Biochemist: An arginine on a target loop meets both chains of this antibody Fv. The target is the DM10 domain of zebrafish EF-hand domain-containing family member C2.

Target: VSNVLRFVGKMLTDSPVDKERVFIICFYLTDDTIAVFEPPQRNSGVIGGKFLERGRVKKPGQELFKSEMSEYFTAQDLYVGAHLLLNSQPFQLVDADDFTFSYMEQHA

Starting Fv: VH: QVQLVQSGAEVKKPGASVKVSCKASGYTFTKFYIHWVRQAPGQGLEWMGYIDPENGETKYNEKFKGKATMTSDTSASTAYMELSSLRSDDTAVYYCARAFITGTYSLGYWGQGTTVTVSS VL: DIVMTQSPSTLSASVGDRVTITCKASQSINEWYAWYQQKPGKAPKLLISDYGELMSGVPSRFSGSGSGTEFTLTISSLQPDDFATYFCQQNDEDPLTFGQGTKLEIK

This is the structural model for those sequences.
């Protein structure tokens, strides 16, 4: 059985239009990958779609002169309040599904 | 753990009304819409609408406007659906349900259902 | 209203079989669908949400695919616990609508 952490994300932005957008950030525990999609919003004309294809996501602040690969996000980096750089846009995680809250509580 | 617990089965005569309750626990009640879905005997699922417990706003499937009235009591973490002017074809199981995460309409949590039987 | 049409209405299969249930929407709903399992006397259980996302706790033998107007639910190796009725749902626009259901029976 594969388990996925799911968060609600909001863009950190000054754009009034983008401030209303809502995203679902999925973290796949099996391989530490992230996918992001934007559900349709019924009262705003937002069609939604896949915002970020599933893949490993590098943490911000990568050093060019390091000999190792940049650090990638892991489950411990994700919690309500965390900031992520997704598809070159800054996001804050503002909520989670109930499985994710239970997971975070058990692994705190 | 998220739980939606509904009131018990009802047997009603045509012309009566019924009020079904849905008590929520295990989460912040005002964060999610409460959806209502009916299932007539041997039939599929029909979405009836939802209520936003934060502000009391409702959205009804046009089929059920005038039949169903959805309300909530935030102090009791309870949503209600009243069916008026009952007819025999209102006989069904009525479910309350909640999305699995905010921002979607995929219903991840369901009450156990309330059977309403309308018979003379 | 978007009409969701499931096929087949009834499906007989044996444990271990690969099973596919199809749902067709009367207009494009992109990837905004869900699949539910319902056993007699029980509320529906959400299996799959938008873009074929498998709900936590649902066995990986379940998968959803499709885009636009045609969507499938596949069970790769049927288990005894999987005999139930399955419903698709579109959640692209109001009113939310469900397919008429597919009853999966043991053979």
């Amino acid at each position: 059985v594969s388990n996925v952490l799911r968060f609600v994300g909001k863009m950190l932005t000054d754009s009034p239009v983008d401030k209303e957008r809502v995203f679902i950030i999925c973290f796949y525990l099996t391989d530490d990958t992230i996918a992001v999609f934007e559900p349709p919003q019924r009262n705003s004309g937002v069609i939604g779609g896949k915002f970020l294809e599933r893949g490993r996501v590098k943490k911000p602040g990568q050093e060019l002169f390091k000999s190792e690969m940049s650090e990638y996000f892991t489950a411990q980096d994700l919690y309500v309040g965390a900031h992520l750089l997704l598809n070159s846009q800054p996001f804050q995680l503002v909520d989670a599904d109930d499985f994710t809250f239970s997971y975070m509580e058990q692994h705190a | 753990q998220v739980q939606l617990v509904q009131s018990g089965a009802e047997v009603k005569k045509p012309g009566a009304s019924v009020k079904v309750s849905c008590k929520a626990s295990g989460y912040t009640f005002t964060k999610f819409y409460i959806h209502w879905v009916r299932q007539a005997p041997g039939q599929g699922l029909e979405w009836m609408g939802y209520i936003d417990p934060e502000n009391g706003e409702t959205k009804y499937n046009e089929k059920f406007k005038g039949k169903a009235t959805m309300t909530s009591d935030t102090s009791a973490s309870t949503a209600y659906m009243e069916l008026s002017s009952l007819r025999s074809d209102d006989t069904a199981v009525y479910y309350c349900a909640r999305a699995f995460i905010t921002g979607t309409y995929s219903l991840g949590y369901w009450g156990q259902g309330t059977t309403v039987t309308v018979s003379s | 209203d978007i009409v969701m049409t499931q096929s087949p209405s009834t499906l007989s299969a044996s444990v271990g079989d690969r099973v596919t249930i199809t749902c067709k929407a009367s207009q494009s709903i992109n990837e905004w669908y869900a699949w539910y399992q319902q056993k007699p006397g029980k509320a529906p259980k959400l299996l799959i949400s938008d873009y074929g996302e498998l709900m936590s706790g649902v066995p990986s033998r379940f998968s959803g695919s499709g885009s636009g107007t045609e969507f499938t639910l596949t069970i790769s190796s049927l288990q005894p616990d999987d005999f139930a009725t399955y419903f698709c749902q579109q959640n692209d626009e109001d009113p939310l609508t469900f397919g008429q259901g597919t009853k999966l029976e043991i053979k």

Structural biologist: That is target Arg42, numbering sequentially along each chain. Antibody residues are always marked heavy or light; the rest belong to the target. The structures are modelled, and every binding outcome is a prediction from them, not a measurement. Each trial builds on the best design so far, the baseline.

Biochemist: Is heavy R98N with light S56F/E93D worth pursuing for binding?

Structural biologist: No, it is predicted to bind far worse. In the baseline, heavy Arg98 forms a salt bridge with Asp98, light Ser56 rests against Phe99, and light Glu93 grazes Arg42. Losing the charge pair may matter, but the variant cannot be placed reliably, so the cause is uncertain.

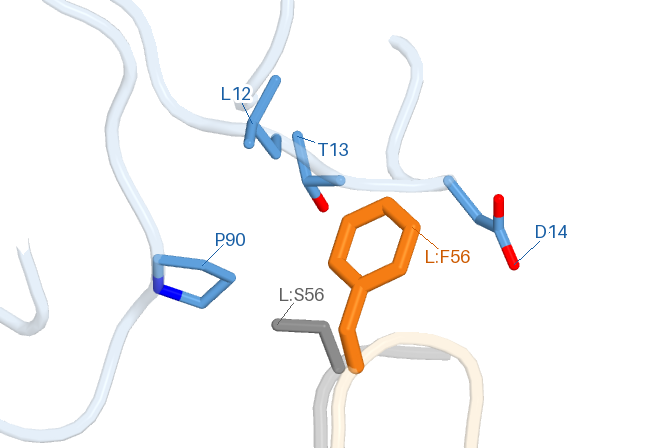
Light S56F near target Leu12, Thr13, Asp14 and Pro90, with the old binder overlaid on the new pose (old side chain gray, new orange, target blue). In every panel, a dashed line is a polar contact in that particular model; only those that persist from model to model count as bonds in the text.

Biochemist: Will the target be bound less tightly after heavy I101L/Y105D and light Y51F?

Structural biologist: No, about equally tightly in the prediction, so the baseline stays. Heavy Asp105 gains a salt bridge to Arg42, but heavy Leu101 loses isoleucine's contacts with Arg6 and Phe7, and light Phe51 lacks the hydroxyl that bonds to Lys50's backbone. Heavy Arg98 also loses its bridge. Gains and losses may cancel.

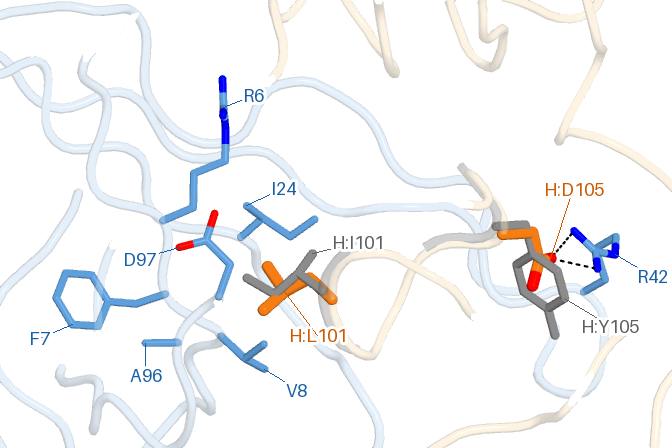
Heavy I101L/Y105D with target Arg6, Phe7, Val8, Ile24 and Arg42.

Biochemist: Suppose heavy I101Q/Y105W and light D94Y were present. Would this be a poorer binder?

Structural biologist: Yes, a far poorer one by prediction, with no dependable pose. The replacements remove heavy Ile101 from a largely nonpolar patch around Phe7, Val8, Ile24 and Ala96, and change two Arg42 partners, heavy Tyr105 and salt-bridging light Asp94. Either region could be responsible.

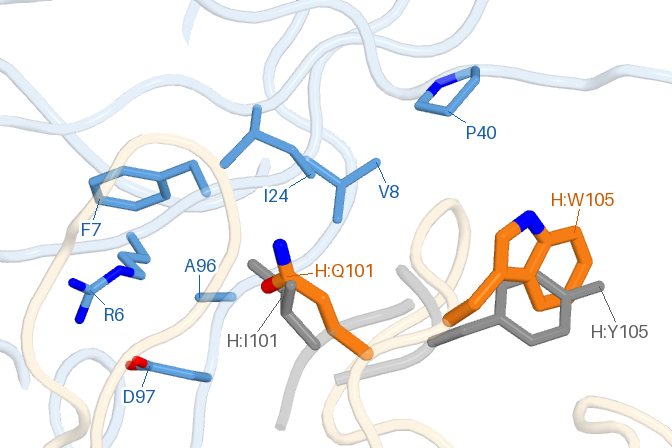
Heavy I101Q/Y105W with target Phe7, Val8, Ile24, Pro40 and Ala96.

Biochemist: Does heavy Y50Q/F100W/G103F lose or gain affinity against the baseline?

Structural biologist: It gains greatly in predicted affinity and becomes the baseline. Heavy Trp100 keeps phenylalanine's Arg6 contact and also reaches Asp97. Heavy Phe103 covers Val8 and Val22, whereas glycine only brushes Pro39. Heavy position 50 has no lasting contact either way, while heavy Thr102 gains a hydrogen bond to Asp95. Burying more surface under aromatic rings probably helps, though no replacement is isolated.

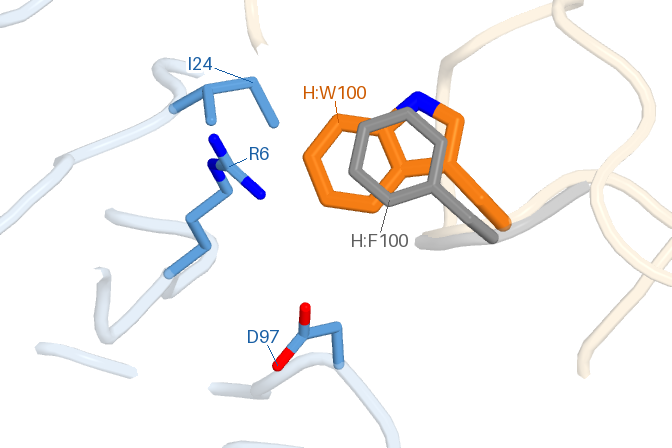
Heavy F100W with target Arg6, Ile24 and Asp97.

Biochemist: Is heavy Y109K with light N30R/Y51Q worth pursuing?

Structural biologist: Yes, it is predicted to bind slightly better and is carried forward. Heavy Lys109 turns tyrosine's hydrogen bond to Asp98 into a salt bridge. Light Arg30, longer than asparagine, bonds to the backbone of Ile47 and Gly48. Light Gln51 keeps Phe37 but gives up Gly49 and Lys50, perhaps offsetting some benefit.

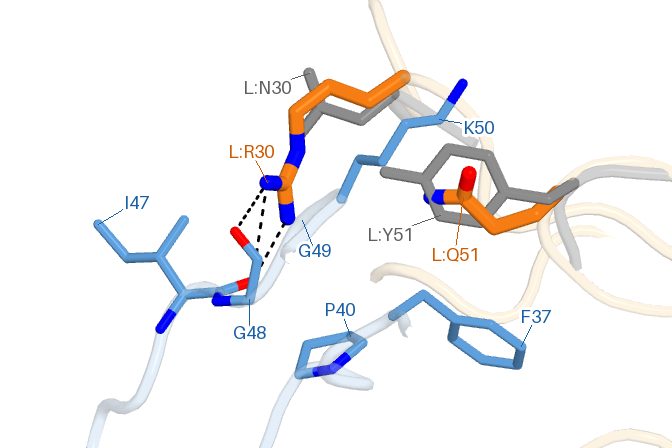
Light N30R/Y51Q with target Phe37, Ile47, Gly48, Gly49 and Lys50.

Biochemist: Will binding be less tight after heavy Y33W/T102K and light M55Q?

Structural biologist: Yes, less tight in the model. Heavy Lys102 loses threonine's hydrogen bond to Asp95, and heavy Trp33 loses tyrosine's faint touch on Asn43. Light Gln55, like methionine, only skims Ser2 and Arg6. These changes do not single out a cause.

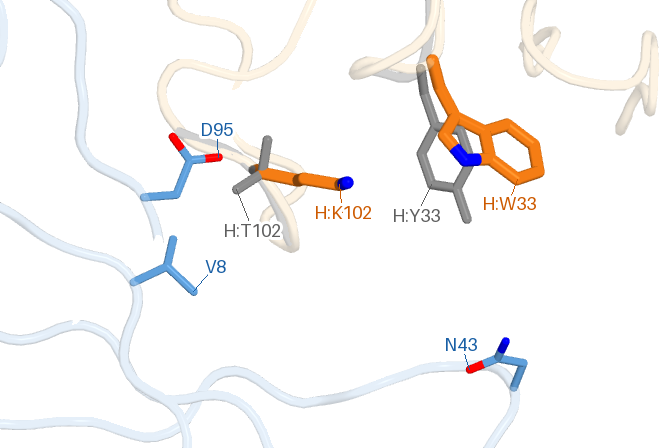
Heavy Y33W/T102K with target Val8, Asn43 and Asp95.

Biochemist: Suppose light W32S were the only replacement. Would the binder be poorer?

Structural biologist: Yes, it is expected to be poorer. Light Trp32 spreads across Phe37, Pro39, Pro40 and Gly49, while serine scarcely reaches Pro40. New hydrogen bonds elsewhere do not compensate, suggesting that this nonpolar surface needs a broad ring.

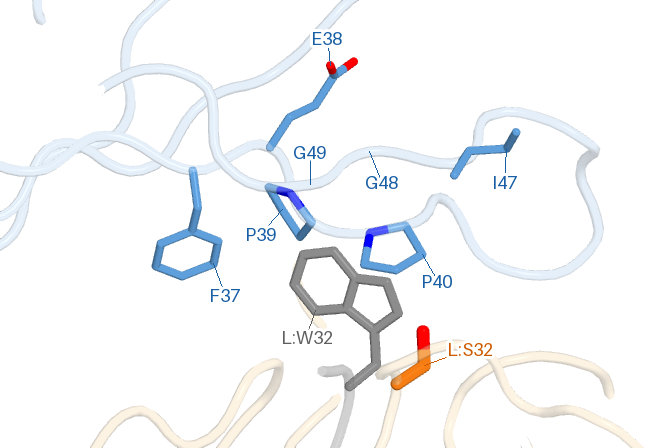
Light W32S with target Phe37, Pro39, Pro40 and Gly49.

Biochemist: Does heavy T102K alone lose or gain affinity?

Structural biologist: It gains slightly in computed affinity and joins the baseline. Lysine gives up the Asp95 hydrogen bond and only grazes Val8, Ile24 and Asp95, so the contacts do not explain the gain. The earlier loss with this lysine therefore seems to involve heavy Y33W, light M55Q or both.

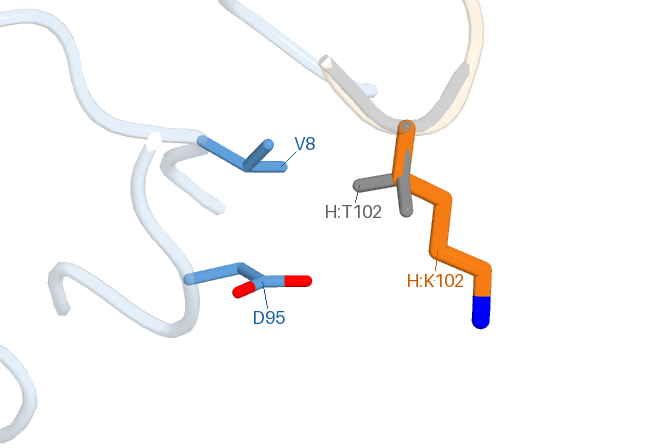
Heavy T102K with target Val8 and Asp95.

Biochemist: Is heavy K102L with light R30G/W32N worth pursuing?

Structural biologist: No, predicted binding is slightly worse. Heavy Leu102 settles against Asp95, but light Gly30 loses arginine's bonds to Ile47 and Gly48, and light Asn32 keeps only Pro40 from tryptophan's footprint. New heavy-chain hydrogen bonds to Arg42 and Asn43 may soften the loss.

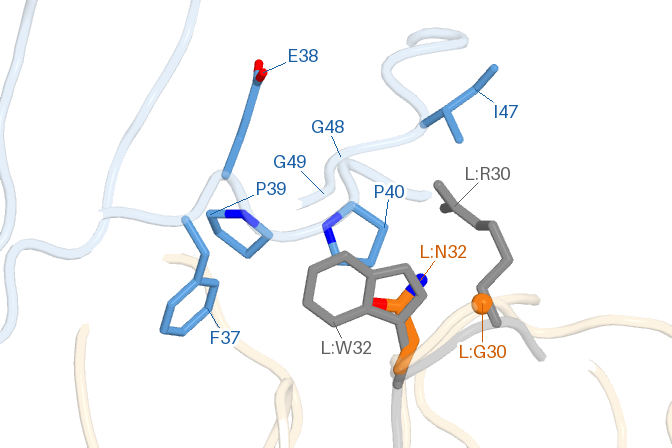
Light R30G/W32N with target Phe37, Pro40, Ile47 and Gly48.

Biochemist: Will the target be held less tightly after heavy I101L/F103G and light Q51N?

Structural biologist: Yes, far less tightly, the model predicts. Heavy Gly103 gives up phenylalanine's packing against Val8, Val22 and Gln41, heavy Leu101 loses Phe7, and light Asn51 still meets Phe37. Heavy Arg98's bridge also goes. That loss and heavy I101L both occur in the neutral second trial, so I suspect the missing ring, without proof.

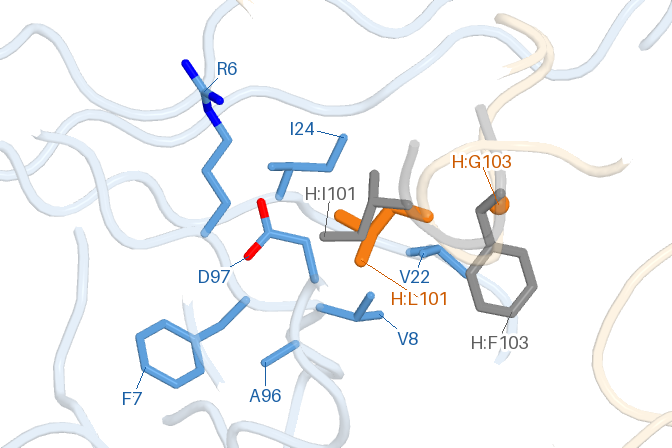
Heavy I101L/F103G with target Phe7, Val8, Val22 and Ile24.

Biochemist: Suppose heavy R98H/T104W and light S56H were present. Would binding suffer?

Structural biologist: Yes, severely in the prediction. Heavy His98, shorter than arginine and mostly neutral, loses Asp98. Heavy Trp104 keeps Ile24 but loses Pro39, and its bulk may displace heavy Ile101, which leaves Phe7, Ile24 and Ala96. Light His56 keeps Phe99 but trades a bond to Val4's backbone for contact with Ser2.

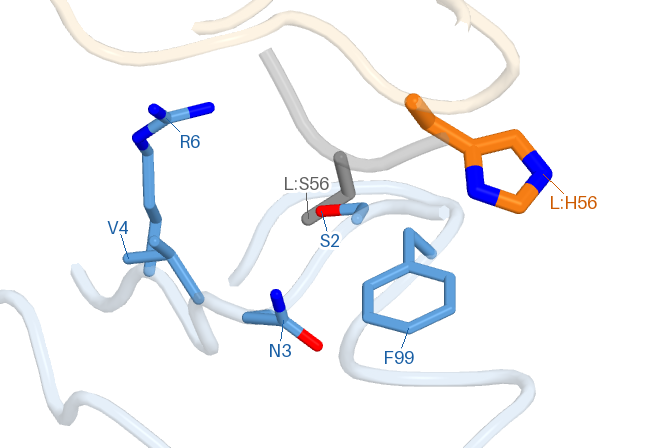
Light S56H with target Ser2, Val4 and Phe99.

Biochemist: Does heavy Y105D with light D92L/E93T lose or gain affinity?

Structural biologist: It gains predicted affinity and becomes the baseline. Heavy Asp105 keeps tyrosine's contact with Arg42 and adds a salt bridge. Light Leu92 lies against Pro40, which aspartate hardly reaches, while light position 93 remains marginal. Charge pairing and nonpolar packing may both contribute, though this trial cannot separate them.

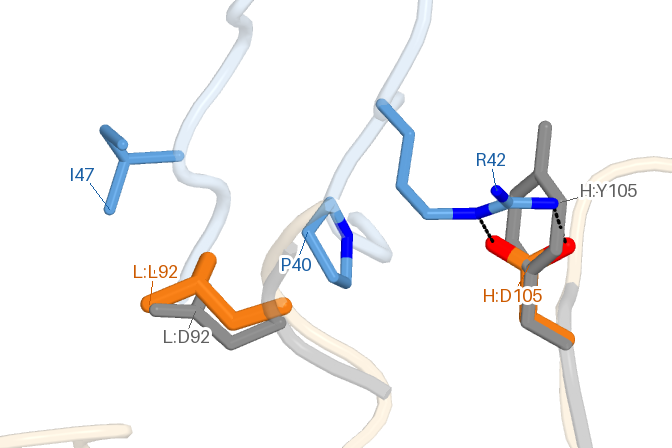
Light D92L and heavy Y105D with target Pro40, Arg42 and Ile47.

Biochemist: Is heavy D105Q with light R30G/W32N worth pursuing?

Structural biologist: No, modelled binding is slightly worse. Heavy Gln105 offers Arg42 a hydrogen bond instead of a salt bridge. Light Gly30 nearly loses touch with Ile47, and light Asn32 retains Pro40 and a bond to Ile47's backbone but uncovers Phe37, Pro39, Gly48 and Gly49. Lost charge or coverage could explain it.

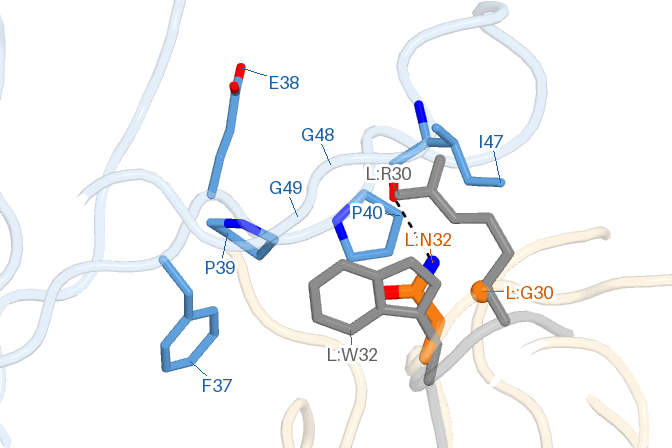
Light R30G/W32N with target Phe37, Pro39, Pro40 and Ile47.

Biochemist: Will binding be less tight after heavy Y33D/D105Y and light R30G?

Structural biologist: No, it is predicted to be about as tight, and the baseline stays. Heavy Asp33 loses tyrosine's hydrogen bond to Asn43, heavy Tyr105 meets Arg42 without a salt bridge, and light Gly30 lets go of Ile47 and Gly48. The contacts do not explain why this costs so little.

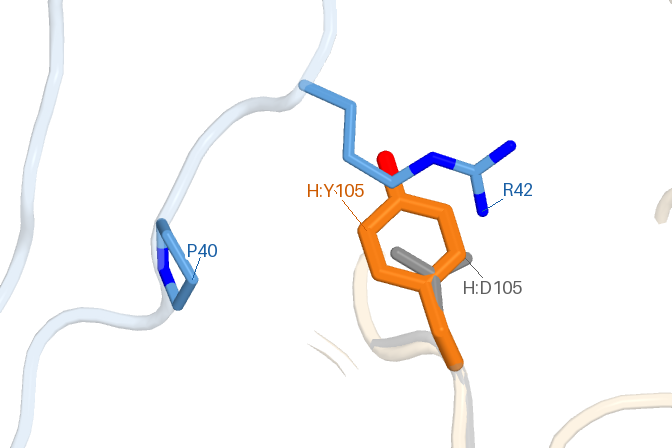
Heavy D105Y with target Pro40 and Arg42.

Biochemist: Which design is best overall?

Structural biologist: The one with heavy Y50Q/F100W/T102K/G103F/Y105D/Y109K and light N30R/Y51Q/D92L/E93T. It is predicted to bind far better than the start, with a confidently modelled interface.

Final Fv: VH: QVQLVQSGAEVKKPGASVKVSCKASGYTFTKFYIHWVRQAPGQGLEWMGQIDPENGETKYNEKFKGKATMTSDTSASTAYMELSSLRSDDTAVYYCARAWIKFTDSLGKWGQGTTVTVSS VL: DIVMTQSPSTLSASVGDRVTITCKASQSIREWYAWYQQKPGKAPKLLISDQGELMSGVPSRFSGSGSGTEFTLTISSLQPDDFATYFCQQNLTDPLTFGQGTKLEIK

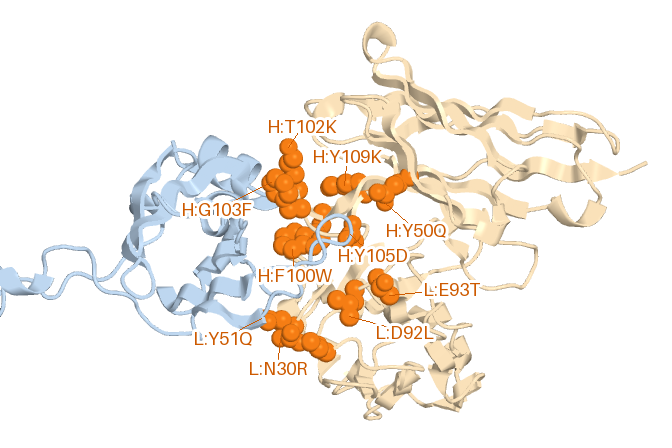
The final complex, target pale blue and binder pale orange, with side chains that differ from the start as orange spheres.

Biochemist: What does this target want from a binder?

Structural biologist: The predictions favor covering two nonpolar patches. Around Val8, Val22 and Ile24, they favor heavy Ile101 and heavy Phe103, with heavy Trp100 alongside on Arg6 and Asp97. Across Phe37, Pro39 and Pro40, they favor light Trp32, whose value a single replacement supports, flanked by light Leu92.

Around those patches they favor complementary charges: heavy Arg98 and heavy Lys109 for Asp98, and heavy Asp105 and light Asp94 for Arg42. That evidence comes from grouped replacements, and heavy Asp105 and light Arg30 appear negotiable. Lysine has a slight edge over threonine at heavy 102.

They disfavor small polar residues at light 32 and, less certainly, glutamine at heavy 101, glycine at heavy 103, a bulky ring at heavy 104 and removal of heavy Arg98.